A glutamate on a beta strand marks one side of a site made of strands, loops and a helix. The target is a HicB-like antitoxin domain-containing protein, possibly just one domain of it, and the binder is a nanobody. All structures and binding outcomes here are computed, not measured.

Target sequence: MRYTVVIEKGETSYGAYVPDLPGCVAVGETLEEIKQMIAEAIEFHLEGMLEDGLPIPKPTSIAHEVEVANYIKT

Starting nanobody: EVQLVESGGGVVQPGRSLRLSCAASGFTLSSYIMHWVRQAPGKGLEWIGNILFSGHANYNPSLKSLVTISRDDSTNTLYLQMNSLRAEDTAIYYCARQAHGYYYFDYWGKGTLVTVSS

Predicted starting complex, target first:
């Protein structure tokens, strides 16, 4: 079972959220750390849902990248 | 010194809207994931939603159509817009900052009370 993760790069850190698990988020200082932290956050989130007897949301989100014309100038 | 101060609570009639504010000092809101949570009388904490660095917000699915979270970076203020208020929305509302490198909140305010009553 795989959940889609979205990672945001901030000025000093990375944030991540999981579209199919609202409230499952993490913050890390490096890209490697945020990948590890969001994976652990998903496990904690799912364990908490199981303890509460809640149904596990199915992963229904997928990520897609679209190339666009260069609208942004520096 | 980090501080979070909620405001905008009060007594409102069912069906009305209300916007809560959370004034932050001692840190920049856009550098943290910020959350809104509430606690109804005699109940546990209920997560409402969060807002990420970019302004992208995630919501509790049961509340998604009723709430909007936003942030004004020029005033360092977080907002919770609530619409179509119901009696079950009576609660103390808190804003909270997620600790970097951890999965829990390191700061939150004293809360602001919202009472939905006719």
């Amino acid at each position: 079972m795989r959940y889609t993760v979205v990672i945001e790069k901030g000025e000093t850190s990375y944030g991540a959220y999981v579209p199919d698990l609202p409230g499952c988020v993490a913050v890390g200082e490096t890209l490697e750390e945020i990948k590890q932290m969001i994976a652990e956050a998903i496990e904690f989130h799912l364990e908490g849902m199981l303890e509460d007897g809640l149904p596990i949301p199915k992963p229904t989100s997928i990520a897609h990248e679209v190339e666009v014309a260069n609208y942004i100038k520096t | 010194e980090v501080q979070l101060v909620e405001s905008g609570g009060g007594v409102v009639q069912p069906g009305r809207s209300l916007r809560l504010s959370c004034a932050a000092s001692g840190f920049t809101l856009s550098s943290y994931i910020m959350h809104w949570v509430r606690q109804a009388p005699g109940k546990g904490l209920e997560w409402i939603g969060n807002i990420l660095f970019s302004g992208h917000a995630n919501y509790n699915p049961s509340l998604k159509s009723l709430v909007t979270i936003s942030r004004d970076d020029s005033t360092n203020t977080l907002y919770l817009q609530m619409n179509s208020l119901r009696a079950e929305d009576t609660a103390i509302y808190y804003c909270a900052r997620q600790a970097h490198g951890y999965y829990y909140f390191d700061y939150w305010g004293k809360g602001t009370l919202v009472t939905v009553s006719s």

Numbering runs sequentially along each chain, without an antibody scheme. At the start, the binder's CDR2 loop meets that glutamate, target Glu8, along with Tyr17. CDR1 rests on target Val25 and Val27, and CDR3 reaches from Val27 to the helix. Each step changes the parent sequence, the best binder design so far, and is judged against it.

Q: Is binding gained or reduced with Gly101Glu?

A: Reduced, in the prediction. Binder Gly101 in CDR3 makes a backbone-to-backbone hydrogen bond with target Val27, whereas the variant cannot be placed reliably. Repulsion from the target's nearby Glu29 and Glu33 is a plausible cause.

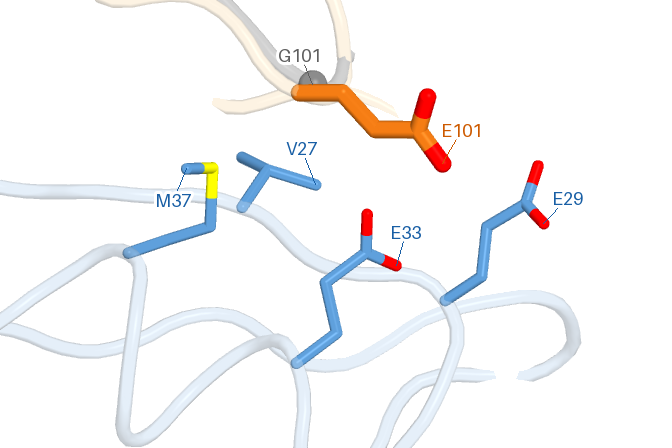
Gly101Glu near target Val27, Glu29, Glu33 and Met37, with the old residue gray, the new one orange and the target's residues blue. In every panel, a dashed line is a polar contact in that particular model; only those that persist from model to model count as bonds in the text.

Q: Does Asn58Asp + His100Lys impair binding to the target?

A: No, it improves predicted binding and becomes the parent sequence. In CDR2, position 58 leaves target Tyr17 to lie against Pro22 and hydrogen-bond to the Gly23 backbone. In CDR3, the flexible lysine keeps histidine's contact with target Val27 and adds hydrogen bonds to Thr12 and Ser13. Either change could be responsible.

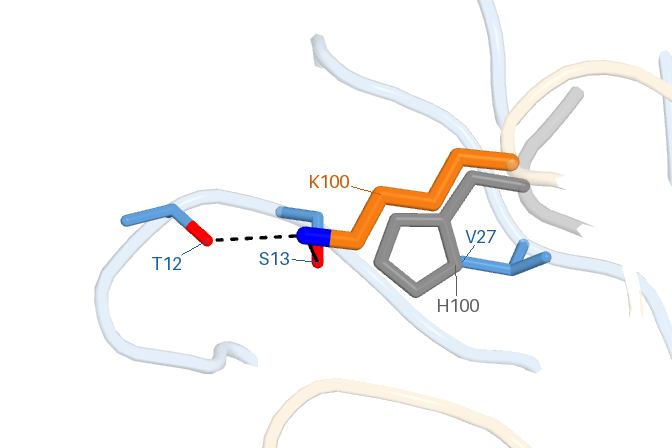
His100Lys beside target Thr12, Ser13 and Val27.

Q: Would the Ile33Tyr variant be preferred over the parent sequence?

A: Yes, it is predicted to bind far better and is carried forward. This CDR1 position still covers target Val25 and Val27, but now also reaches Gly15 and hydrogen-bonds to Glu8 and the Ala16 backbone. Tyrosine seems to suit this mixed surface, offering a ring to the valines and a hydroxyl to the polar groups.

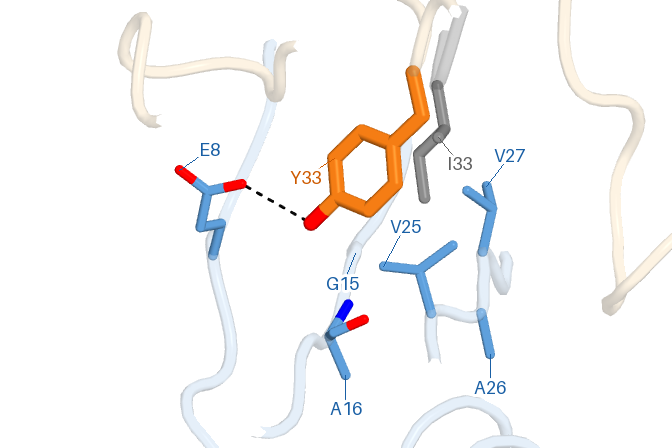
Ile33Tyr among target Glu8, Gly15, Ala16, Val25 and Val27.

Q: Would Leu52Asn + His56Val + Asp58Leu help or hurt the interaction?

A: Hurt, by a large predicted margin. In the parent's CDR2, Leu52 and His56 lean on target Tyr17, and Asp58 on target Pro22. The variant has no dependable modelled arrangement, so its contacts cannot show which change is at fault.

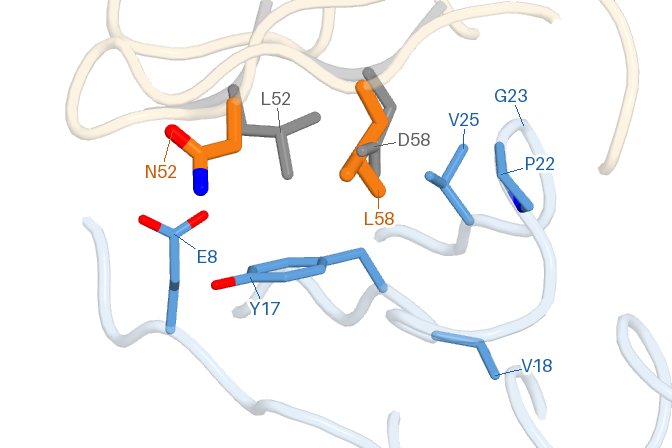
Asp58Leu and Leu52Asn near target Glu8, Tyr17 and Pro22.

Q: Does Gly101Val help or hurt?

A: It hurts predicted binding severely. The backbone hydrogen bond to target Val27 disappears, and the valine only grazes target Met37. A side chain that branches so close to the backbone may keep CDR3 from pairing with the strand.

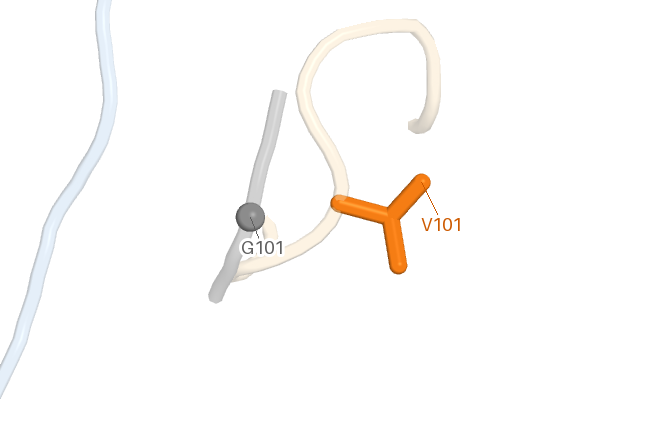
Gly101Val, with the old binder laid onto the new pose.

Q: Is binding gained or reduced with Ser54Val + Tyr102Asn + Tyr103Phe?

A: Reduced, as modelled. Binder Val54 keeps the backbone hydrogen bond to target Glu8 but has no hydroxyl for the side-chain bond. In this parent, Tyr102 lies along target Glu40, Ala41 and Phe44, contacts that asparagine gives up. Binder Phe103 shifts onto that stretch of helix, losing tyrosine's hydrogen bond to target His45. Any of these losses may contribute.

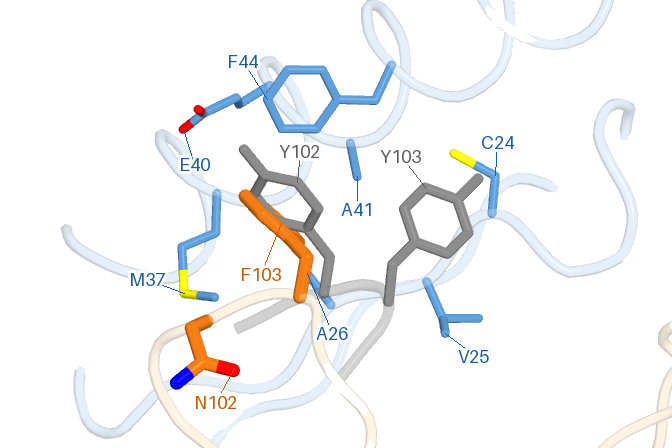
Tyr103Phe and Tyr102Asn near target Met37, Glu40, Ala41 and Phe44.

Q: Does Phe53Arg + Tyr103Thr impair binding?

A: Yes, predicted binding is greatly impaired, and no trustworthy complex emerges. The parent's Phe53 covers target Glu8, Gly10, Tyr14 and Gly15, while its Tyr103 meets target Phe44 and His45. Lost aromatic packing is a likely cause, though this step cannot separate the two positions.

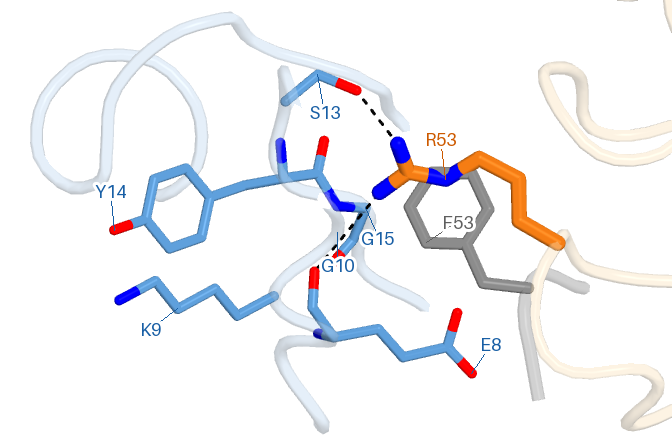
Phe53Arg beside target Glu8, Gly10, Tyr14 and Gly15.

Q: Would His35Asp + Asp58Trp + Lys100Gln be preferred for engaging the target?

A: No, the parent sequence is expected to bind better. Its Lys100 now forms salt bridges with target Glu29 and Glu33, which neutral glutamine replaces with a hydrogen bond to Glu33. Binder position 58 trades target Pro22 for Tyr17 and Pro19, and position 35 loses its light touch on target Val25. The blame cannot be divided.

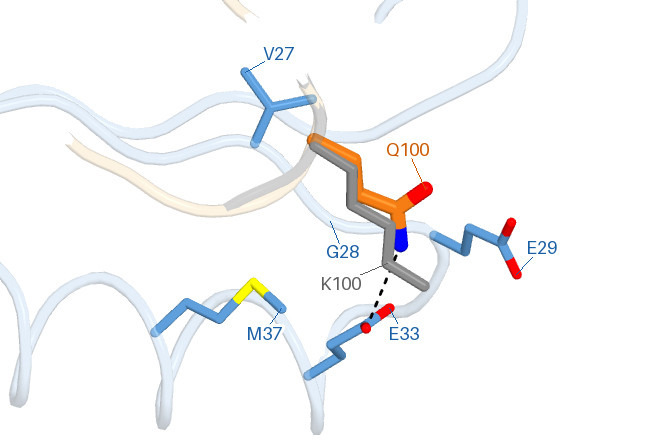
Lys100Gln near target Glu29, Glu33 and Met37.

Q: Would Phe53Leu help or hurt the interaction?

A: Hurt, and the computed loss is large. Leucine holds on to target Glu8 but no longer covers Gly10, Tyr14 or Gly15. Glycines leave the target's backbone exposed, and a flat ring probably fits that surface better than a branched side chain does.

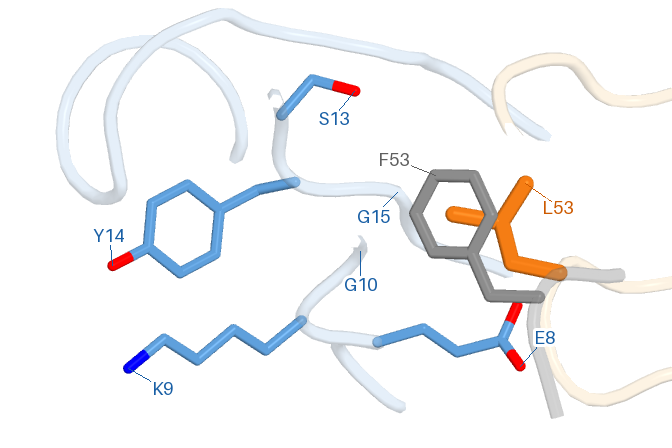
Phe53Leu beside target Glu8, Gly10, Tyr14 and Gly15.

Q: Does Leu52Asn + Phe53Met help or hurt?

A: It hurts greatly in the prediction, leaving the binder's placement uncertain. A polar amide replaces the leucine that lies against target Tyr17, and a flexible chain replaces the neighbouring ring. Both could loosen CDR2 packing.

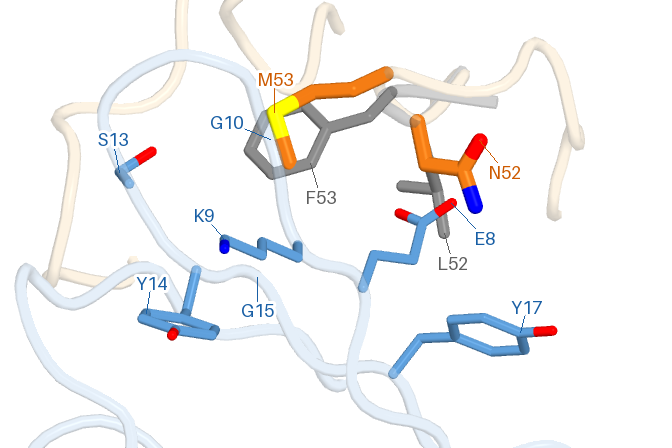
Phe53Met and Leu52Asn laid onto the earlier design's pose, near target Glu8, Gly10, Tyr14 and Tyr17.

Q: Is binding gained or reduced with Gln98Ile?

A: Sharply reduced, by prediction. Both side chains at this CDR3 position only skim the target strand around Val25 and Val27, so direct contacts explain little. Binder Ser54 loses a hydrogen bond to target Glu8 and binder His56 leaves target Tyr17, suggesting an indirect effect on how the nanobody sits.

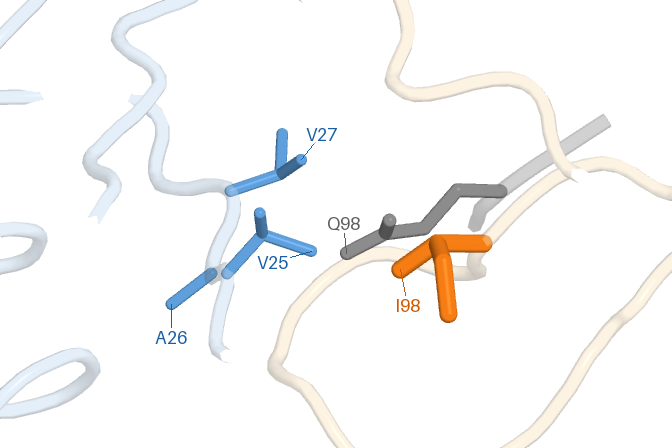
Gln98Ile near target Val25, Ala26 and Val27.

Q: Does Lys100Arg + Tyr103Asn impair binding?

A: No; predicted binding is about the same, and the parent sequence stays. Arginine preserves the salt bridges to target Glu29 and Glu33. Asparagine still touches target Phe44 but lets go of His45, which suggests that this parent can manage without a ring at position 103.

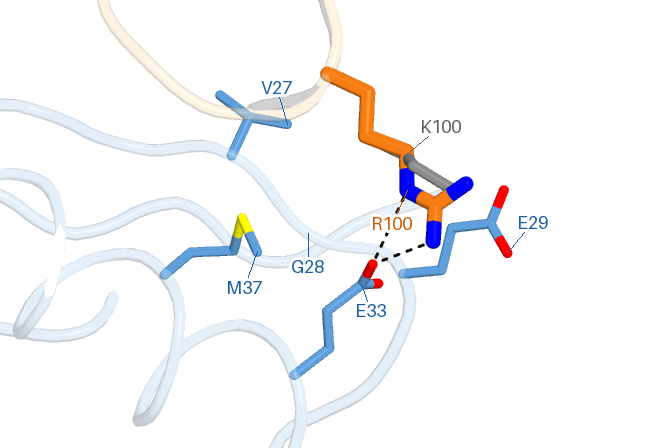
Lys100Arg near target Glu29, Glu33 and Met37.

Q: Would Leu52Met + Asp58Gln + Gly101Arg be preferred over the parent sequence?

A: Yes, it is predicted to bind better, and all three changes are kept. Methionine adds target Glu8 to the existing Tyr17 contact. Glutamine retains target Pro22, gains Tyr17 and hydrogen-bonds to the backbone of Val18 and Gly23. Arginine preserves the backbone bond to target Val27, lies against Glu29 and forms a salt bridge with Glu33. Meanwhile, binder Lys100 returns to target Thr12 and Ser13.

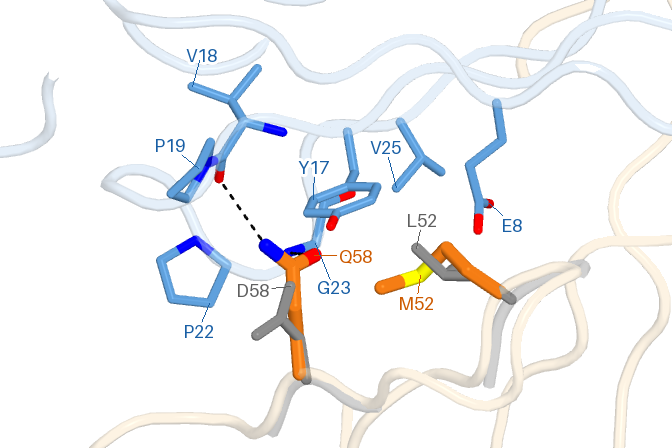
Asp58Gln and Leu52Met among target Glu8, Tyr17, Val18, Pro22 and Gly23.

Q: Would Arg101Gly help or hurt the interaction?

A: Neither, really, in the prediction, so Arg101 remains. Glycine keeps the backbone bond to target Val27, and binder Lys100 moves over to pair with target Glu29 and Glu33, apparently compensating. The previous gain therefore probably owes more to binder Met52, Gln58 or both.

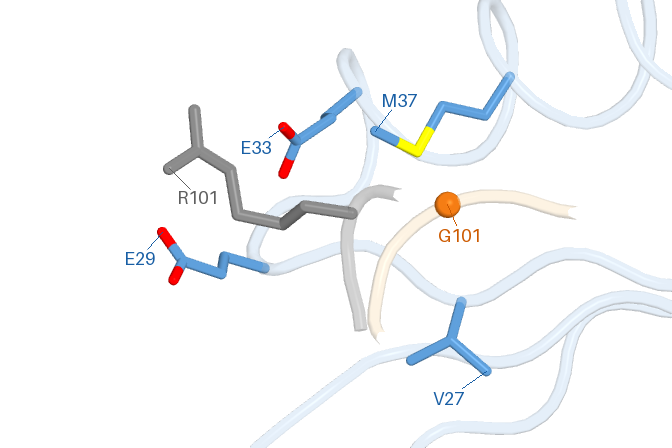
Arg101Gly near target Val27, Glu29, Glu33 and Met37.

Q: Does Gln58Glu + Lys100Gly + Tyr103His help or hurt?

A: It hurts modelled binding. Glutamate, lacking the amide donor, loses the bond to the target's Val18 backbone. Glycine gives up target Thr12 and Ser13, and neighbouring Arg101 loses its backbone bond to target Val27. Histidine keeps target Met37 and Ala41 but drops the Glu40 and Phe44 contacts that tyrosine makes in this parent. No single cause is isolated.

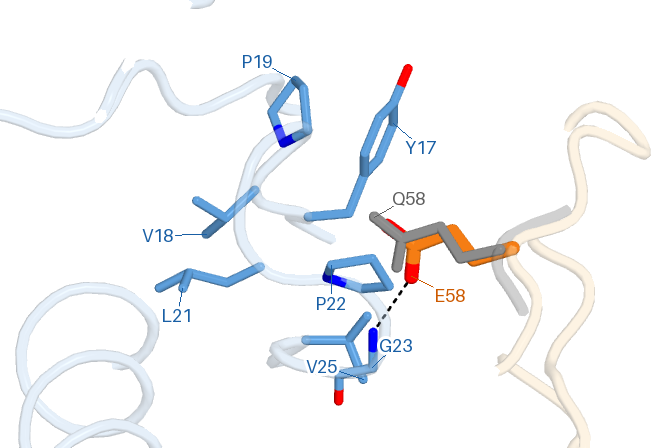
Gln58Glu beside target Tyr17, Val18, Pro22 and Gly23.

Q: Is binding gained or reduced with His35Met?

A: Reduced, as computed. Binder His35 in CDR1 only brushes target Val25, and methionine makes no lasting contact. So small a difference does not explain the result.

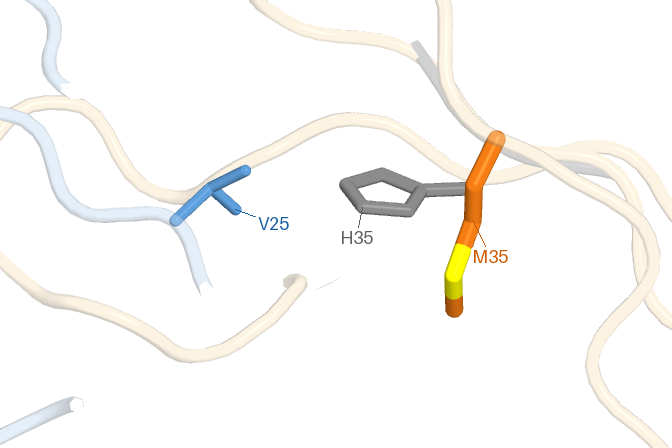
His35Met near target Val25.

Q: Does Phe53Val impair binding?

A: Yes, predicted binding is severely impaired, with no reliable placement. Valine is hydrophobic but presumably too short to span target Gly10, Tyr14 and Gly15 as the ring does.

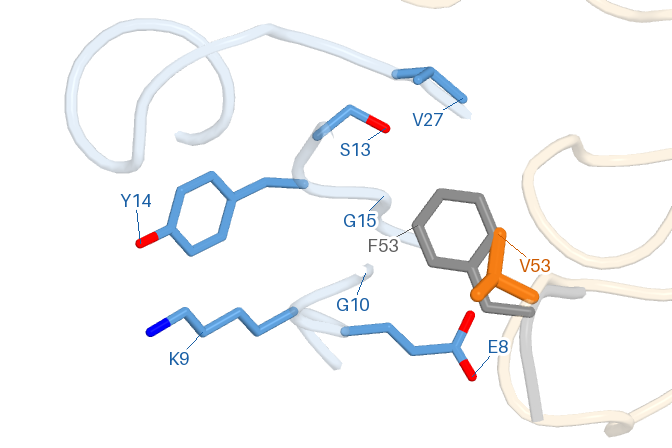
Phe53Val laid onto the earlier design's pose, near target Glu8, Gly10, Tyr14 and Gly15.

The best design overall differs from the start by Ile33Tyr + Leu52Met + Asn58Gln + His100Lys + Gly101Arg. It is predicted to bind far better, with a confidently modelled interface.

Final nanobody: EVQLVESGGGVVQPGRSLRLSCAASGFTLSSYYMHWVRQAPGKGLEWIGNIMFSGHAQYNPSLKSLVTISRDDSTNTLYLQMNSLRAEDTAIYYCARQAKRYYYFDYWGKGTLVTVSS

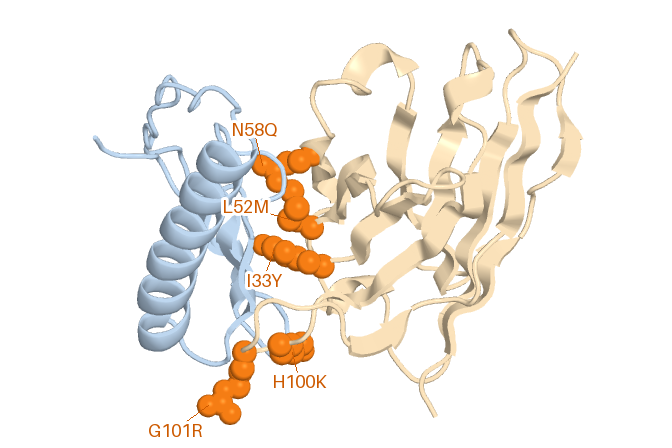
The whole final complex, with the target pale blue, the binder pale orange and side chains that differ from the start as orange spheres.

The predictions favor two aromatic anchors on the target's strands. Binder Tyr33 covers the valines while bonding to target Glu8 and Ala16, and binder Phe53 lies over the glycine-rich patch. Less directly, combined changes support a hydrophobic residue at binder position 52 against target Tyr17, serine at 54 for target Glu8, and glutamine at 58 for the target's backbone. In CDR3, the favored designs put a positive charge at 100 or 101 near target Glu29 and Glu33 and keep the backbone bond to target Val27. Binder Tyr103 covers the helix, though its ring appears less essential.

The predictions argue against replacing binder Phe53, even with leucine or valine, and against glutamate or valine at 101. They also favor keeping binder His35 and Gln98, however lightly these touch the target.